# Reading a minibinder interface on a DUF3303 protein

The starting design was a helical minibinder of 89 residues that laid its first two helices against a DUF3303 domain-containing protein.

Target sequence: MLFIVSWTVMPDKRDIAIGRFLKTGALPPAGVTMKGRWHAVGRVGGFGLAEADDPALLQTWLLEWNDIMHMEVYPALTDEQAAPLLAALAAKR

Starting design: QSFEEELRKVLEENGAMAYNLLKNVLKAVKDREKAREHIDDKSEGVAERFEKVFRTIAAKHGLEGSAAARALFEELRSEALRSFRALLQ

Predicted structure:
């Protein structure tokens, strides 16, 4: 299952976040694959694409960081996964 | 998926991610002593994550006390840490 993760470092936690990132690399735990990570222009934060079979595995990773960040998580579908759902809806008129 | 296949995949992926982040940081670092500090700090942080990954995967496969599993882990960890130290050269 894919998840889009948005994070924003809290205003007074920038130095802590930079230090933790430079030391740890924000590496995922076993059971979570980071597919991509992007740093947003205009804020201290960004977006990631993660894959995990169990959202609890993702949560264990995010709990290492949400002491200093606001985080949002969006379960996500690919076009291939979404297309049959949309087609079924369209068939109802 | 075997224990060895799963452990190698996760450590190689995480190791490559850490290596690339470290390499990019070092591009902006001219002072050799500061570069060594970045390498040492990253090595410590990565080793901590690697240990947690090993314990999780070993437990999943019933290998928590296996000397052979530990030996494989230590080999993979050493490869990653050597690659970090090589960036100082």
């Amino acid at each position: 299952m894919l998840f889009i993760v948005s994070w924003t470092v809290m205003p007074d936690k920038r130095d802590i976040a930079i230090g933790r990132f430079l030391k740890t690399g924000a590496l995922p735990p076993a059971g979570v694959t980071m597919k991509g990570r992007w740093h947003a222009v205009g804020r201290v934060g960004g977006f990631g694409l993660a894959e995990a079979d169990d959202p609890a595995l993702l949560q264990t990773w995010l709990l290492e960081w949400n002491d200093i960040m606001h985080m949002e998580v969006y379960p996500a579908l690919t076009d291939e996964q979404a297309a049959p759902l949309l087609a079924a809806l369209a068939a109802k008129r | 998926q075997s224990f060895e296949e799963e452990l190698r995949k996760v450590l190689e992926e995480n190791g490559a991610m850490a290596y690339n982040l470290l390499k990019n940081v070092l591009k902006a670092v001219k002072d050799r002593e500061k570069a060594r500090e970045h390498i040492d700090d990253k090595s410590e942080g990565v080793a901590e994550r690697f240990e947690k990954v090993f314990r999780t995967i070993a437990a999943k496969h019933g290998l928590e006390g296996s000397a052979a599993a530990r030996a494989l882990f230590e080999e993979l960890r050493s490869e990653a840490l050597r690659s970090f130290r090589a960036l100082l050269q």

Every structure and every change in binding described here came from computation, not experiment.

The site centred on a target loop, Gly25 to Ala30. Binder residues Asn14, Met17, Ala18 and Val46 gathered around the loop's Leu27, while Thr56 and Ile57 covered its Ala30. Binder Arg49 lay along the loop, hydrogen-bonded to the backbone of Leu27 and formed a salt bridge with target Glu64. Binder Leu21, Lys42 and Glu44 reached the target helix preceding the loop.

Each mutant carried swaps in the binder and was compared with the reference, the best design up to that point.

## Behind the contact face

The first mutant carried Phe54→Tyr, at a helix 2 position with no lasting target contact. The predicted binding verdict was unfavorable, and the swap was dropped. Tyrosine made no lasting contact either, so the interface offered no explanation.

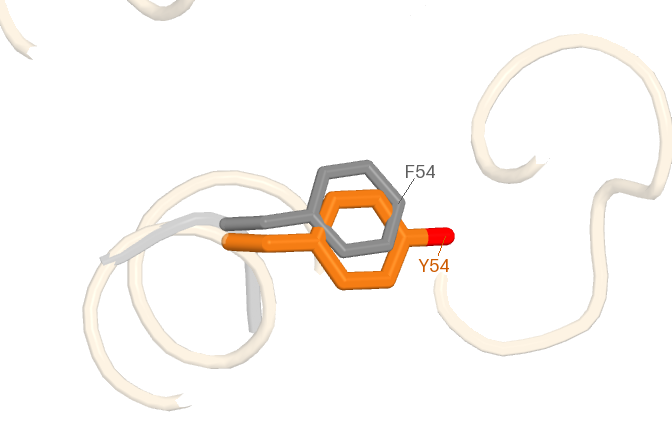
Phe54→Tyr, with the old side chain gray and the new one orange; target residues, blue in close-ups, are too distant to appear here. In every panel, a dashed line is a polar contact in that particular model; the text counts only contacts that most of the models share.

## Helix 1 and the target loop

Asn14→Gln and Leu21→Phe came together. Asn14 had rested on target Leu27 and Pro28, hydrogen-bonding to the proline's backbone, while Leu21 lay against target Phe21 and Gly25. Per the model, the pair probably impaired recognition severely. Gln14 kept the hydrogen bond but lost the packing on Pro28, and the new phenylalanine touched only target Phe21. Both larger side chains may have fitted the loop less closely, though their effects could not be separated.

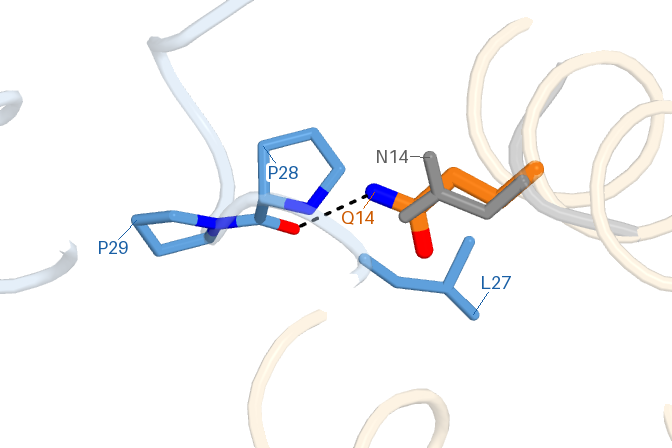
Asn14→Gln beside target Leu27, Pro28 and Pro29.

Leu21→His changed only the leucine over target Phe21 and Gly25. This swap weakened predicted binding. Histidine still met target Phe21 but traded Gly25 for Leu22, and binder Val53 gained contact with target Pro29. A flat, polar ring probably suited this nonpolar patch less well than leucine did.

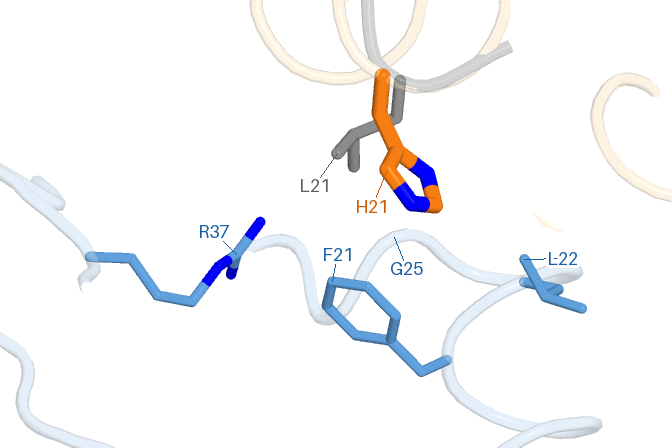
Leu21→His among target Phe21, Leu22, Gly25 and Arg37.

The next mutant combined Met17→Gln with Lys42→Phe on helix 2. Met17 had touched target Leu27 and Met34, and Lys42 had hydrogen-bonded to the backbone of target Leu22. By prediction, the pair was likely a wash, and the reference stayed. Gln17, similar in length to methionine, reached the same partners. Phe42 leaned on target Lys23, which lost its packing and salt bridge with binder Glu44, while binder His38 and Val53 picked up target Leu22 and Pro29, respectively. Gains and losses may have cancelled.

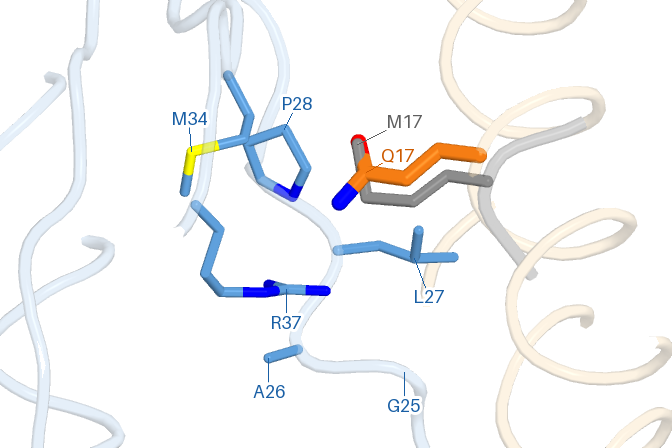
Met17→Gln near target Leu27, Pro28 and Met34.

Glu13→Lys, Leu21→Lys and Val53→Phe followed. Glu13 had no regular partner, Leu21 covered target Phe21 and Gly25, and Val53 on helix 2 grazed target Pro28 to Ala30. Modelled binding trailed far behind that of the reference. The mutant could not be placed reliably on the target, so no contacts could be read. A charge on the nonpolar patch and a bulky ring beside the loop were both plausible causes.

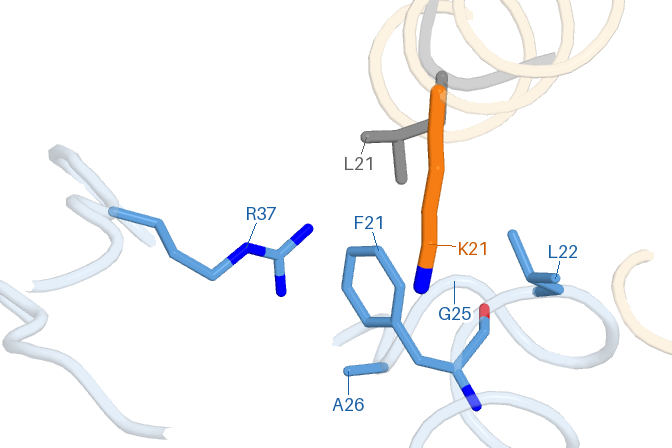
Leu21→Lys, laid onto the reference pose, near target Phe21, Gly25 and Arg37.

## Helix 2 and the target helix

Lys42→Phe returned with Glu44→Asp and Val46→Met. The original residues had engaged the target's Leu22 backbone, Lys23 and Leu27, respectively. With these swaps, the computed complex seemed much more loosely bound. Phe42 only skimmed the target, the shorter Asp44 made no salt bridge, and Met46 reached target Thr24 as well as Leu27. Binder Asn14 and Ala18 lost their packing on the loop, suggesting that changes on helix 2 had unseated helix 1.

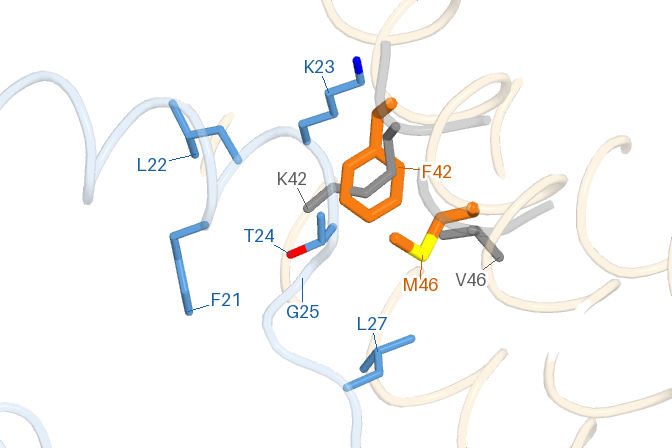
Lys42→Phe and Val46→Met facing target Leu22, Lys23, Thr24 and Leu27.

Ala18→Gln was paired with Asp41→Phe. Ala18 on helix 1 had sat against target Leu27, whereas Asp41 on helix 2 merely brushed target Lys23. For this pair, the predicted verdict was strongly unfavorable. No dependable bound arrangement emerged. There may have been little room beyond alanine's methyl group, although the swap at position 41 could also have contributed.

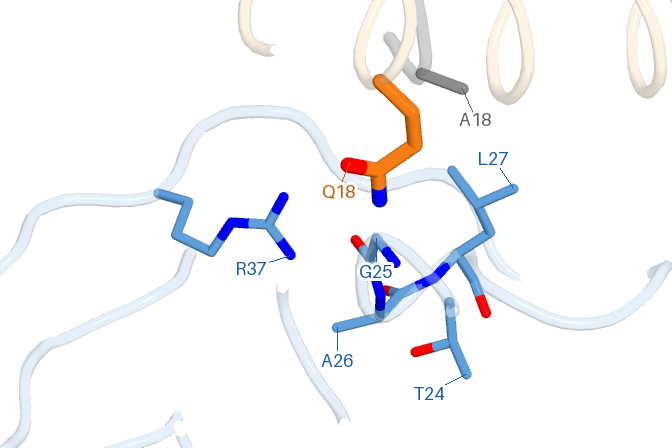
Ala18→Gln, laid onto the reference pose, beside target Thr24 to Leu27.

Gly45→Ala added a methyl group where helix 2 had scarcely reached target Lys23. According to the model, it probably impaired recognition. Ala45 pressed on target Lys23 and Thr24, but binder Glu44 lost its hold on that lysine, salt bridge included, and binder Val46 left target Leu27. The methyl seemed to act as a wedge where glycine allowed a close approach.

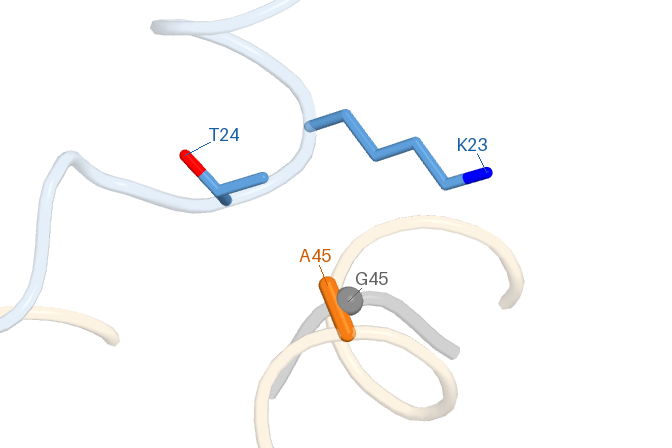
Gly45→Ala opposite target Lys23 and Thr24.

Another mutant joined Lys42→Phe to Glu13→Gln and Ala67→Pro. Lys42 had bonded to the backbone of target Leu22, while Glu13 on helix 1 and Ala67 on helix 3 had no persistent target contacts. The trio improved predicted binding and became the reference. Phe42 took over from Glu44 in packing against target Lys23, Gln13 grazed target Thr33, and Pro67 stayed clear. Binder His38 and Val53 again gained target Leu22 and Pro29. Added nonpolar contact may have helped, but similar contacts had appeared in the neutral Met17→Gln mutant, and no single swap could be credited.

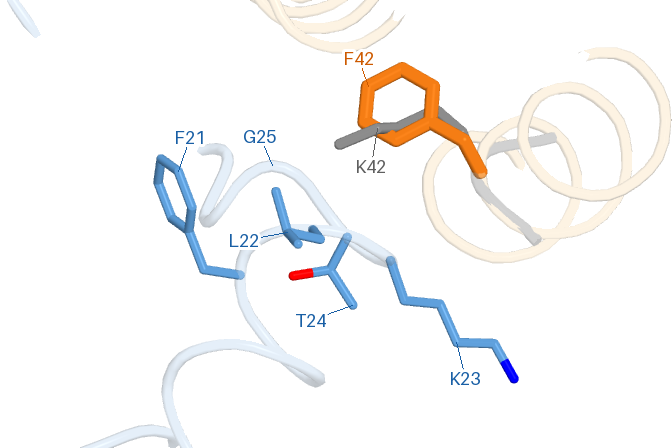
Lys42→Phe alongside target Phe21 to Gly25.

## Both flanks of the loop

Asn14→Tyr and His38→Trp were made on this new reference, where Asn14 held target Pro28 by packing and a backbone hydrogen bond, and His38 on helix 2 touched target Leu22. The prediction marked the pair as a likely major setback. Tyr14 hydrogen-bonded to the target backbone at Pro28, Pro29 and Val32, and Trp38 kept Leu22. However, binder Met17, Ala18 and Arg49 lost packing on target Pro28, Leu27 and Pro29, respectively. The extra hydrogen bonds apparently did not repay the disturbance around them.

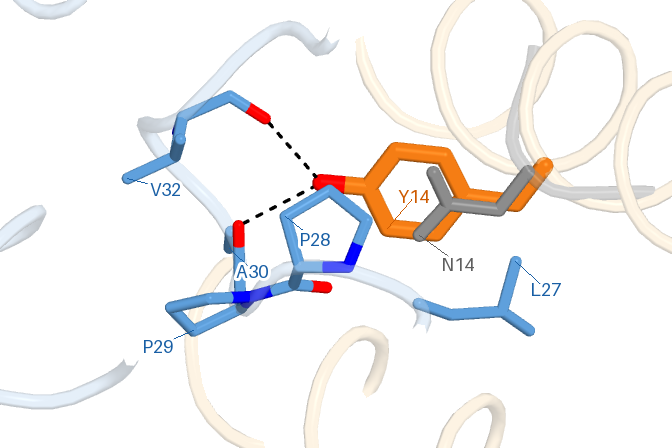
Asn14→Tyr with target Leu27 to Ala30 and Val32.

Leu21→Val, Phe50→Ile and Ile57→Trp reshaped nonpolar side chains on both helices. Leu21 had covered target Phe21 and Gly25, Phe50 had just reached target Leu27, and Ile57 had rested on target Ala30. Computed binding fell far short of the reference's. No trustworthy placement was found, leaving the cause uncertain. Valine may have been too short, tryptophan too large, or the binder's core disturbed.

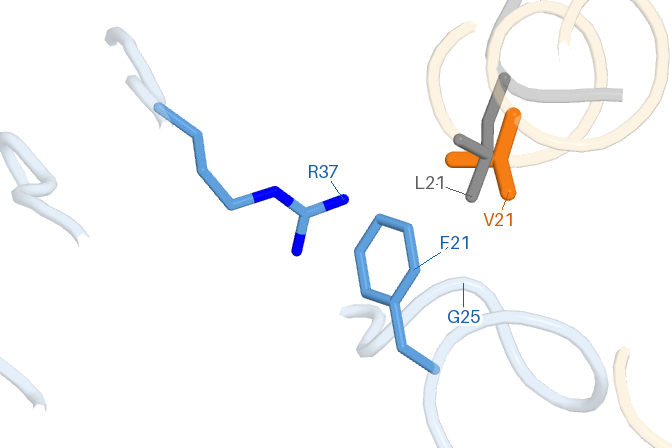
Leu21→Val near target Phe21, Gly25 and Arg37.

Phe50→Leu, Lys52→Arg and Ile57→Thr all lay on helix 2. Phe50 and Lys52 had lightly touched target Leu27 and Glu64, respectively, and Ile57 had covered target Ala30. The modelled complex seemed far more loosely bound. Leu50 had no stable contact, Arg52 remained marginal, and Thr57 only grazed Ala30. Binder Asn14 also lost its hydrogen bond to target Pro28. Smaller side chains at positions 50 and 57 may have left the loop poorly supported.

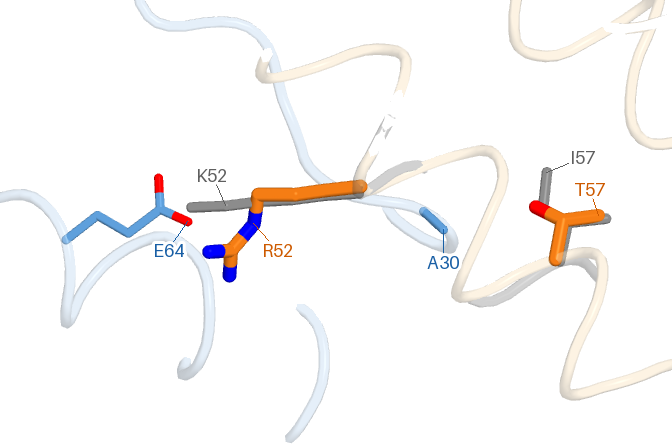
Ile57→Thr and Lys52→Arg with target Ala30 and Glu64.

Ala18→Tyr altered only the small helix 1 residue against target Leu27. The computed verdict was strongly unfavorable. As with the mutant carrying glutamine here, no reliable complex emerged, which strengthened the inference that this position had no room for a large side chain.

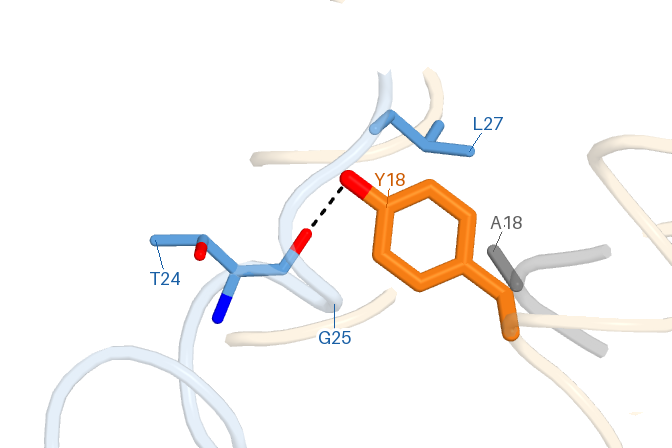
Ala18→Tyr, laid onto the reference pose, beside target Thr24, Gly25 and Leu27.

## The rim and the positions beyond it

Ala47→Glu was combined with Phe54→Tyr, both at helix 2 positions without sustained target contact. Per the model, the pair probably enhanced recognition, and it became the reference. Neither new residue engaged the target, so contacts did not explain the gain. Tyr54 alone had fared worse in the starting design, so the difference could have reflected Glu47, the intervening swaps, or their combination with the tyrosine.

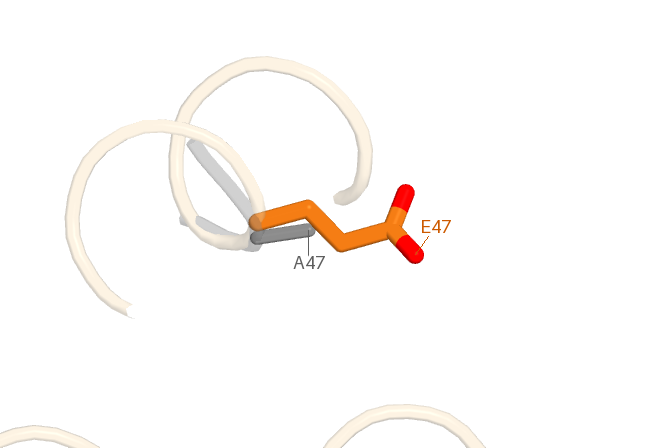
Ala47→Glu, with no target residue near enough to be drawn.

Phe42→Ala and Gly45→Ala both faced target Lys23, which Phe42 had leaned on and Gly45 had brushed. Together they weakened predicted binding. Ala42 hardly reached the lysine, which now met binder Asp41, and Ala45 touched target Thr24. Binder Leu21, Val46 and Val53 lost target Gly25, Leu27 and Pro29, respectively. This fitted the earlier idea of a wedge at position 45, though removing the ring may also have mattered.

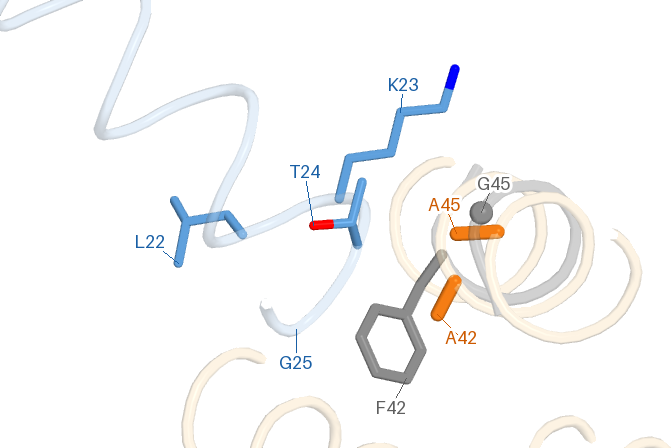
Phe42→Ala and Gly45→Ala opposite target Leu22 to Gly25.

Lys23→Arg changed the binder's own Lys23, a helix 1 residue with no regular target partner. It was predicted to be a wash and was not kept. Arginine preserved the charge and likewise stayed off the target. A salt bridge appeared between binder Asp41 and target Lys23, without evident benefit.

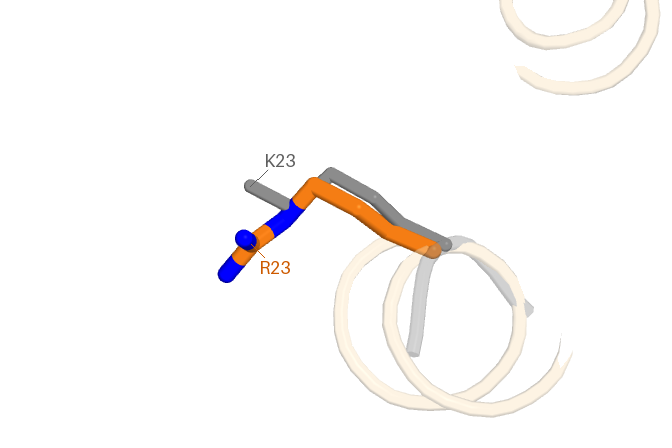
Binder Lys23→Arg, with no target residue within drawing range.

Phe42→Leu replaced the ring that lay against target Lys23. Predicted binding surpassed that of the reference, and the swap was kept. Leu42 settled on target Thr24, and binder Asn14 regained target Leu27. Meanwhile, binder Ala18 and Val46 lost Leu27, and binder Leu21 lost target Gly25. Leucine's branched shape may have fitted the end of the target helix better, although this mixed exchange of contacts did not fully explain the gain.

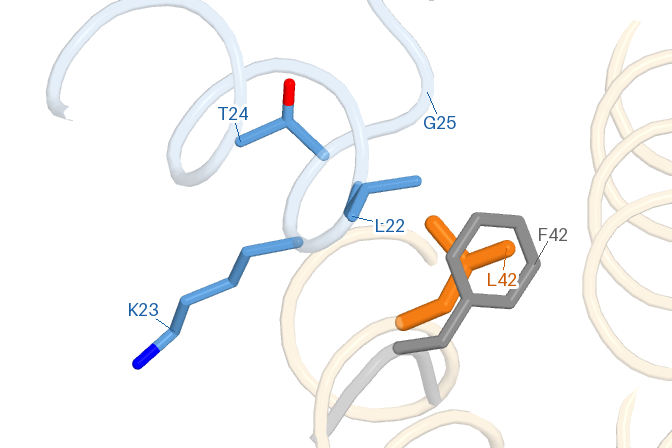
Phe42→Leu beside target Leu22, Lys23, Thr24 and Gly25.

## The whole interface

The Phe42→Leu mutant was the best design overall, with a confidently modelled interface and far better predicted binding than the start. Its accumulated swaps were Glu13→Gln, Lys42→Leu, Ala47→Glu, Phe54→Tyr and Ala67→Pro.

Final design: QSFEEELRKVLEQNGAMAYNLLKNVLKAVKDREKAREHIDDLSEGVEERFEKVYRTIAAKHGLEGSPAARALFEELRSEALRSFRALLQ

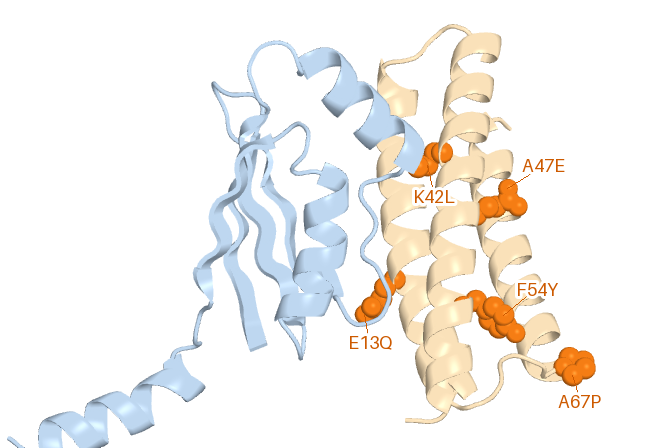
The final complex, with the target pale blue, the binder pale orange and side chains that differ from the start as orange spheres.

The predictions favored keeping the original grip on the target loop. Binder Asn14 bonded to the backbone of target Pro28, and binder Arg49 linked the target's Leu27 backbone with its Glu64. Binder Met17 supplied a long, flexible side chain over target Leu27 and Met34, while binder Val53, Thr56 and Ile57 enclosed target Ala30. Arg49 and Thr56 were never swapped, so their importance rested on contacts alone.

Against the target helix, the predictions favored medium-sized nonpolar side chains: leucine at binder position 21 for target Phe21, and at position 42 for target Thr24. Binder positions 18 and 45 did best as alanine and glycine. The changes to avoid were added bulk at those two positions and replacement of Leu21, along with, on the less direct evidence of combined swaps, enlarging Asn14 or reshaping Phe50 and Ile57.